# Side-chain requirements for a minibinder against a bacterial DNA methyltransferase domain

A protein surface that mixes hydrophobic groups with charges poses a difficult chemical problem. A binder must cover the nonpolar area closely while compensating every polar group that it deprives of water. The site studied here, on the DNA-binding domain protein of a bacterial 6-O-methylguanine DNA methyltransferase, was of this kind, with aromatic, aliphatic and charged residues spread over helices and loops.

Target sequence: MTFFEQVYALVARIPEGRVATYGQLAAMLGRPRGARTVGFAMRRCPEALPWQRVVRADGRIAGGQADLRRAVLAREGVPFLPDGRVDVGACRWTG

Starting sequence of the 83-residue minibinder: MSEKELFEMLKRLVHRLIKIEDEPLSPEELKKAVKRLYREAKKEAKKASGDLLEEIRRIKRRLRRIVRGERKGEGEEEEEEEE

Modelled complex:
Amino acid sequence: MTFFEQVYALVARIPEGRVATYGQLAAMLGRPRGARTVGFAMRRCPEALPWQRVVRADGRIAGGQADLRRAVLAREGVPFLPDGRVDVGACRWTG
Amino acid sequence: MSEKELFEMLKRLVHRLIKIEDEPLSPEELKKAVKRLYREAKKEAKKASGDLLEEIRRIKRRLRRIVRGERKGEGEEEEEEEE
Repeated sequence: MTFFEQVYALVARIPEGRVATYGQLAAMLGRPRGARTVGFAMRRCPEALPWQRVVRADGRIAGGQADLRRAVLAREGVPFLPDGRVDVGACRWTG
Repeated sequence: MSEKELFEMLKRLVHRLIKIEDEPLSPEELKKAVKRLYREAKKEAKKASGDLLEEIRRIKRRLRRIVRGERKGEGEEEEEEEE
């Protein structure tokens, strides 16, 4: 499996209401410095996968349409901080 | 159609909107992609209610803004301060 395919296999496992960070996914695949490459993979993430559940470690949503992506995550039960960032500490997928 | 199926459709619409904005499309390609997605969003809006319907309506508004702003992209008129 390619690295991108390994990323997508992990993304498919993230439960509703939980999130994973780019660095978290990279580290799980044995590449602790690979967060940027995970980001490239996510730009090509198949639309049927829970692409919305991958966020930055600080809870910001990378890329465009952050407010719509927040709305999708909120409907899944993902908690947010007062400033609109995802509360990663409260909902991070443990793996 | 169930709430879950409608939510999955919303996620697809959002994902496609993100892709339209991420790609450096020509004006003609942009109009074509927006028209296609707008038609799909309009169809899905007929099946939705409540918060899901409101989010689909937001997608439709964004699609209209993308076509309207295709010339510049910087939403505000950068006005000039003539001295």

All structures were modelled, and every effect on binding is a prediction drawn from them rather than a measurement. Each variant was built from and compared with the template, meaning the best design up to that point. Mutations always refer to the binder, which met the target through its first and third helices.

## The helical face and the area around target W51

L52F enlarged a leucine in the binder's third helix that lay against target R75. Our model estimated that it greatly diminished binding. The phenylalanine still touched R75 and found no additional partner. The contacts did not explain the loss, although a rigid ring may have been harder to accommodate than leucine.

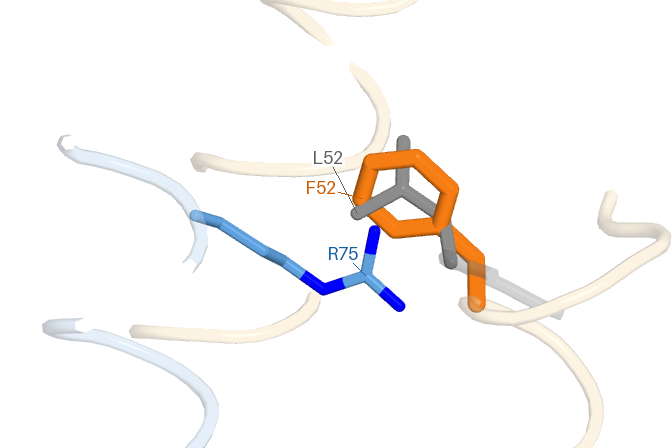
L52F beside target R75, with the old side chain in gray, the new one in orange and target residues in blue. Only one of the repeated predictions is pictured each time, with dashes for its possible hydrogen bonds; the description keeps to bonds found in a majority of the models.

K11Q removed a charge from the first helix, where the lysine formed a salt bridge with target E76, rested on V72 and lay near the similarly charged R53. In our computational screen, it was predicted to weaken binding sharply. No reliable docking arrangement emerged. Any relief of repulsion from R53 was apparently outweighed by the loss of lysine's charge or reach.

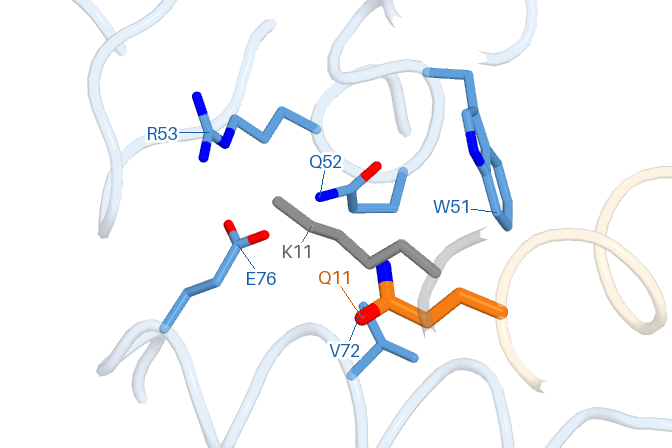
K11Q with target W51, Q52, R53, V72 and E76.

I18V shortened an isoleucine that fitted against target W51, Q65 and R69. The predicted verdict was a large loss, and the binder's placement became uncertain. Valine keeps the branching of isoleucine but has one carbon fewer, which suggested that this position needed to be filled precisely.

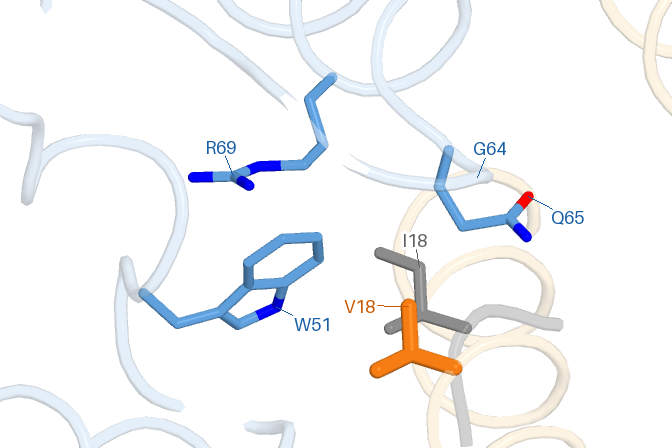
I18V among target W51, G64, Q65 and R69.

V14A/E55D trimmed both helices: the valine had contacted target W51 and L68, and the glutamate had touched A71. By the model's reckoning, this variant was a much weaker binder than the template. It had no dependable bound structure. Lost hydrophobic packing was a plausible cause, but this comparison could not separate the two mutations.

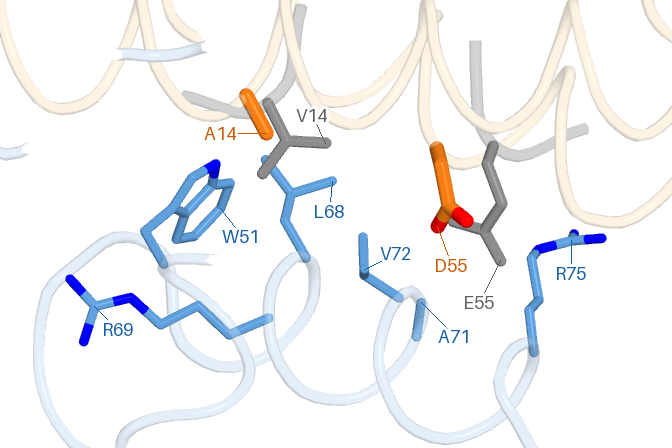
V14A/E55D with target W51, L68, R69, A71, V72 and R75.

K11Q/E55D combined the replacement of the lysine paired with target E76 and the shortening of the glutamate beside A71. Our model estimated that it diminished binding, though less severely than K11Q alone. Binder Q11 hydrogen-bonded to target Q52 and the L49 backbone and lay against W51, Q52 and V72. Binder D55 touched target L68 and formed a salt bridge with R75, while binder L10 and R62 gained packing on target V72 and Q65, respectively. The new salt bridge may have partly offset the cost of K11Q.

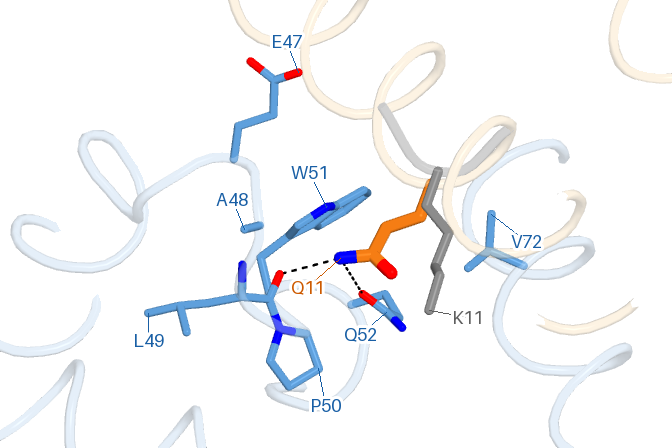
K11Q with target E47, A48, L49, P50, W51, Q52 and V72.

I18M/D22N placed a flexible methionine where isoleucine had met target W51, Q65 and R69, and neutralized an aspartate that only grazed R43. In our computational screen, the pair was predicted to weaken binding greatly. The complex could not be modelled with confidence. A need for isoleucine's shape would fit both this result and I18V, but D22N might also have contributed.

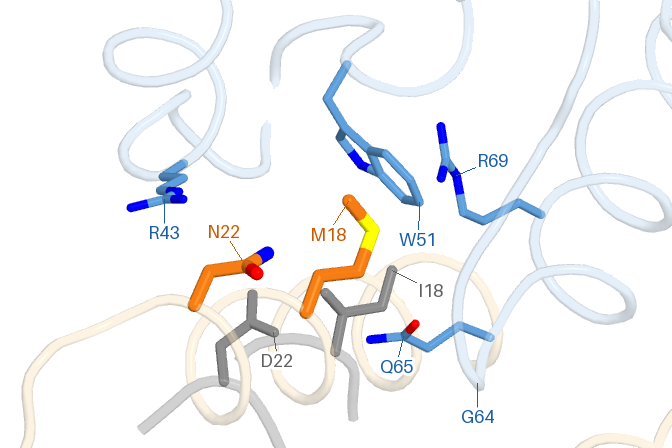
I18M/D22N with target R43, W51, G64, Q65 and R69.

V14A was then evaluated alone, reducing the side chain that touched target W51 and L68 to a methyl group. The computed verdict was a large loss, again without a well-defined complex. This mutation was therefore sufficient to produce a loss like that of V14A/E55D, probably because alanine left the target's hydrophobic surface poorly covered.

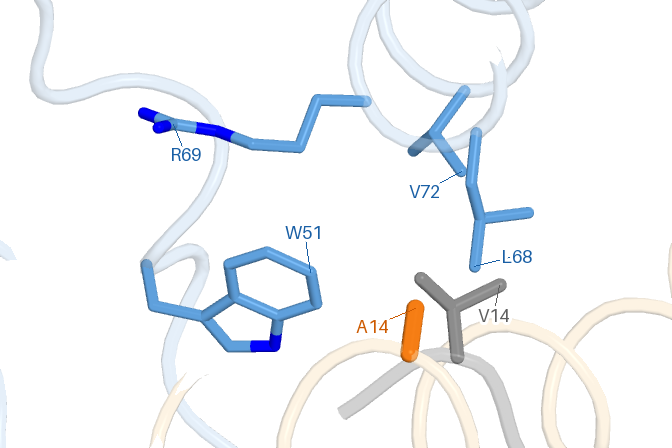
V14A facing target W51, L68, R69 and V72.

## The polar rim and outlying positions

R16K/I20L exchanged an arginine that lay along target E47 and formed a salt bridge with it, together with an isoleucine that had no persistent target contact. By the model's reckoning, the variant bound far more weakly than the template. Binder K16 only brushed E47, L20 remained without a partner, and E21 gained packing against target Q65. Lysine may have been unable to reproduce the reach and hydrogen-bonding geometry of arginine, although an indirect effect of I20L could not be excluded.

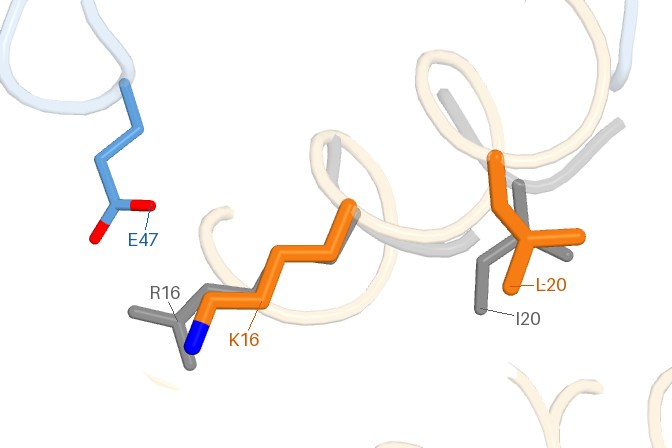
R16K/I20L with target E47.

F7K introduced a charge in place of an aromatic ring that rested on target V72, R75 and E76. Our model estimated that it boosted binding, and this variant became the template. Binder K7 formed a salt bridge with target E16, hydrogen-bonded to the R75 backbone and stayed against that residue, while binder L10 gained contact with target V72. Binder K11 moved away from target R53, V72 and E76 to donate hydrogen bonds to the backbone of A48 and L49. Lysine probably suited this edge because its hydrocarbon stem preserved some packing while its amine reached polar partners. The rearrangement of K11 may also have helped.

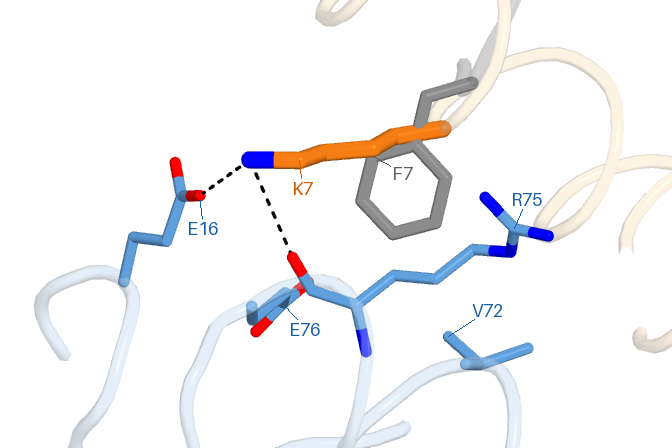
F7K with target E16, V72, R75 and E76.

K19T shortened a lysine that donated a hydrogen bond to the backbone of target R43. In our computational screen, it was predicted to weaken binding markedly, and no trustworthy placement was obtained. Threonine can also donate a hydrogen bond, but it was probably too short to reach this carbonyl, and its branching is less favorable in a helix.

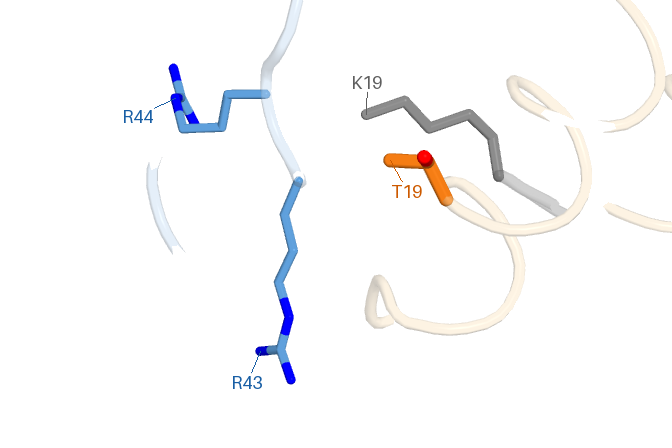
K19T near target R43 and R44, with the variant superimposed on the earlier design's pose.

E8L/E78F replaced glutamates in the binder's first and fourth helices, neither of which had a lasting target contact. The predicted verdict was a gain, and both mutations joined F7K in the template. Neither new side chain engaged the target, but binder K11 added a hydrogen bond to the target E47 backbone and regained contact with V72. The effect was presumably indirect, perhaps through the binder's conformation or its reduced negative charge, and could not be assigned to either mutation.

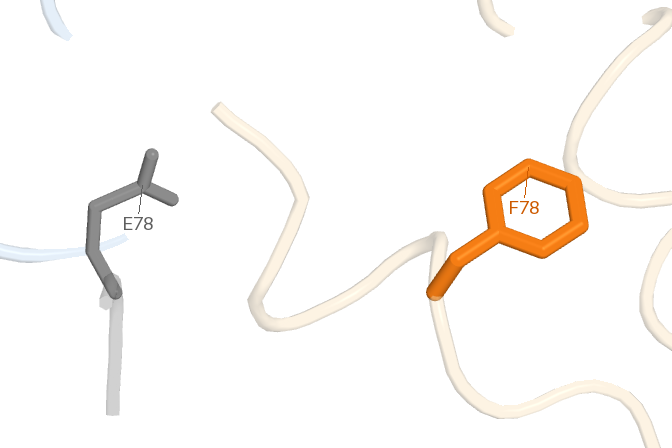
E78F, with the old binder superimposed on the new pose and no target residue near enough to be drawn.

## Contacts with the target's loop backbone

K11Q was examined on this new template, in which the lysine bonded to the backbone of target E47, A48 and L49 and lay against W51, Q52 and V72. By the model's reckoning, the variant was a weaker binder than the template. Glutamine kept the bonds to E47 and L49, stayed against W51 and Q52, and added a hydrogen bond to Q52, but lost A48 and V72. Binder K7 gained packing on target E16. A neutral amide probably served the clustered carbonyls less well than a charged amine.

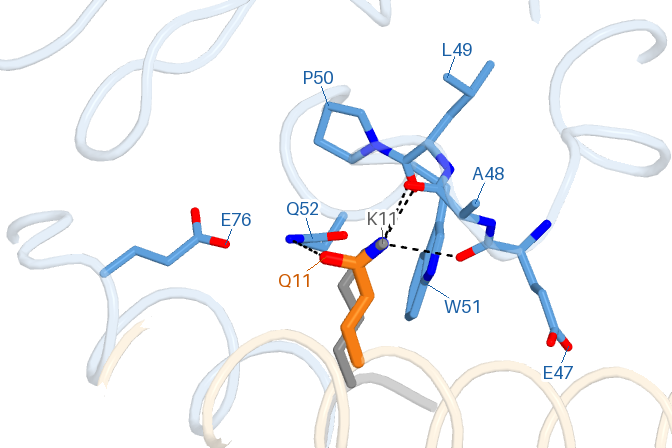
K11Q with target E47, A48, L49, P50, W51, Q52 and E76.

K19G removed the entire side chain that bonded to the backbone of target R43. Our model estimated that it greatly diminished binding, leaving the binder's position unresolved. Glycine tends to destabilize helices, but the similar result with threonine suggested a shared cause in the loss of a long, charged donor.

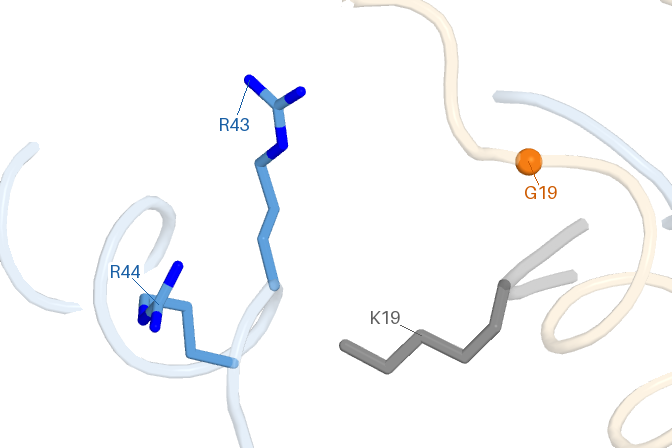
K19G near target R43 and R44, with the variant superimposed on the earlier design's pose.

## Packing around target L68 and V72

V14L enlarged the valine, which in this template contacted target W51, L68 and V72. In our computational screen, it was predicted to weaken binding substantially. The binder shifted, and leucine lay against target W51, Q65, L68 and R69. Binder K7 lost its salt bridge to target E16 and its bond to the R75 backbone, while binder L10 left target V72. Taken with V14A, this suggested a narrow size tolerance: alanine underfilled the space and leucine displaced the helix.

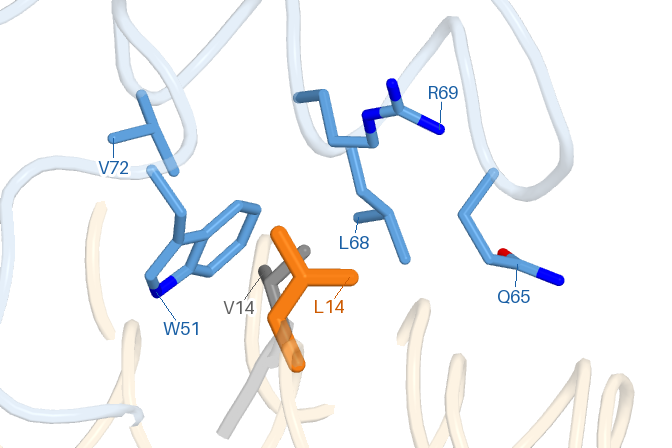
V14L among target W51, Q65, L68, R69 and V72.

L10I substituted an isomer for the leucine resting on target V72. The computed verdict was a large loss. Isoleucine made no sustained target contact, binder K7 lost its bonds to target E16 and the R75 backbone, and binder K11 lost its bond to the E47 backbone. Branching nearer the main chain probably withdrew bulk from V72 and unsettled the neighboring lysines.

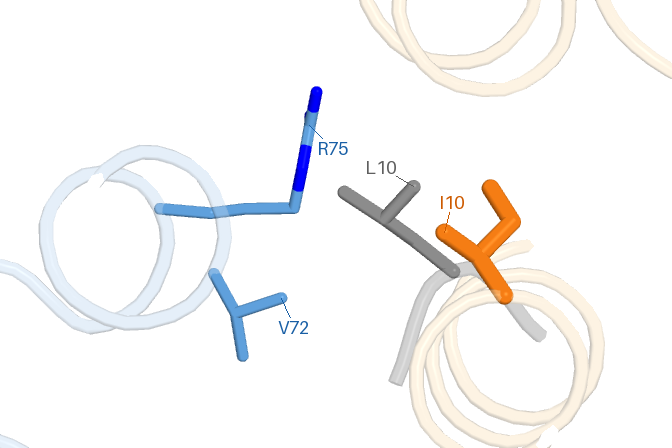
L10I with target V72 and R75.

I59L made the opposite exchange in the third helix, at an isoleucine packed against target L68. By the model's reckoning, this variant bound much more weakly than the template. Leucine made only marginal contact with L68, and binder K7 lost its hydrogen bond to the target R75 backbone. As at position 10, side-chain shape appeared to matter even when size was unchanged.

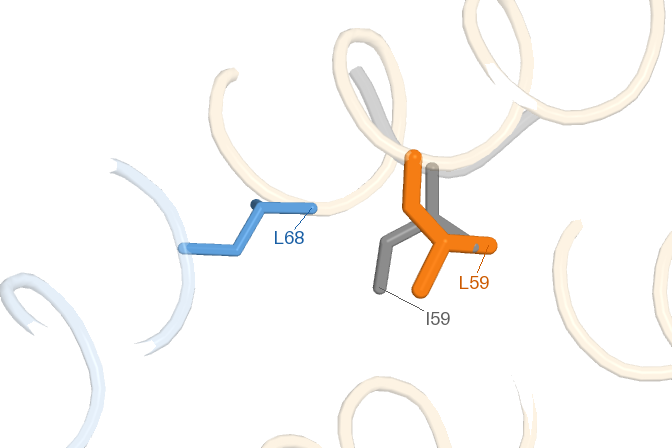
I59L beside target L68.

## The surroundings of target E47

K11Q/I20L altered both the lysine bonded to the backbone of target E47, A48 and L49 and an isoleucine with no regular target partner. Our model estimated that it diminished binding severely. Glutamine retained those backbone bonds and added one to target Q52, but no longer touched V72, and L20 remained unengaged. Binder R12 gained contact with target E47, while binder E21 lost packing on target Q65. Because K11Q alone had cost less on this template, I20L probably added a penalty, which the contacts did not readily explain. It might therefore have contributed to the R16K/I20L result too.

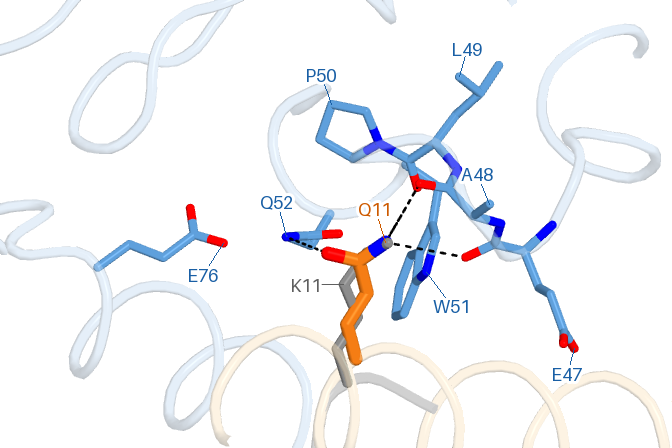
K11Q with target E47, A48, L49, P50, W51, Q52 and E76.

R16M substituted a long, neutral side chain for the arginine that formed a salt bridge with target E47. In our computational screen, it was predicted to weaken binding greatly, and no convincing complex was found. Methionine could not pair with a carboxylate, so the result supported a role for the salt bridge that had also been lost in R16K/I20L.

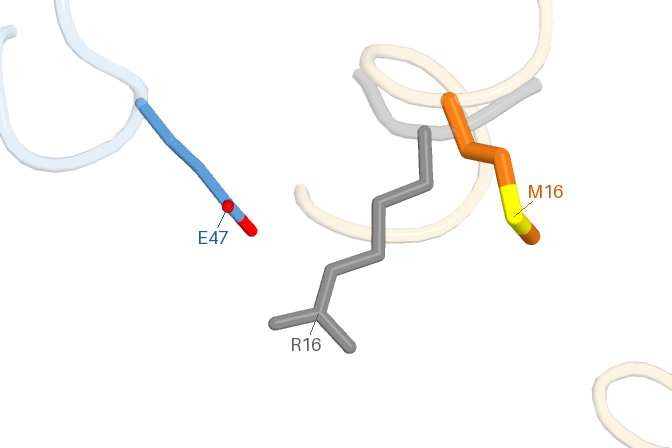
R16M beside target E47.

## What the predictions favor at this site

The best design was F7K/E8L/E78F. It had a confidently modelled interface and was predicted to bind far better than the starting design.

Final sequence: MSEKELKLMLKRLVHRLIKIEDEPLSPEELKKAVKRLYREAKKEAKKASGDLLEEIRRIKRRLRRIVRGERKGEGEEFEEEEE

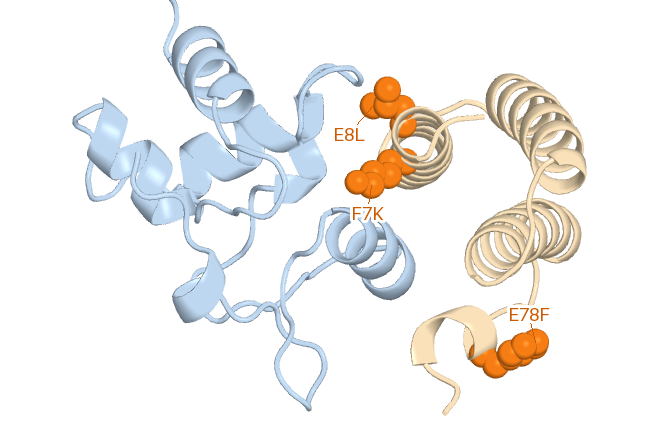
The whole final complex, with the target in pale blue, the binder in pale orange and the side chains that differ from the start as orange spheres.

The predictions favored a closely fitted aliphatic center: binder V14 and I18 against target W51 and its neighbors, L10 against target V72, and I59 against target L68. Leucine was also preferred to phenylalanine at binder position 52, beside target R75. Binder H15, which touched target W51 and bonded to the C45 backbone, and L17 and E21, which met target Q65, belonged to the interface but were not varied.

Around this center, the predictions favored long, positively charged donors: binder K7 for target E16 and the R75 backbone, K11 for the backbone of target E47 to L49, R16 for the target E47 carboxylate, and K19 for the target R43 backbone. Away from the interface, L8 and F78 were favored as a pair, and isoleucine appeared preferable to leucine at position 20. The changes to avoid, on these predictions, were neutralizing or shortening the basic side chains and altering the size or branching of the central hydrophobic residues, even by normally conservative substitutions.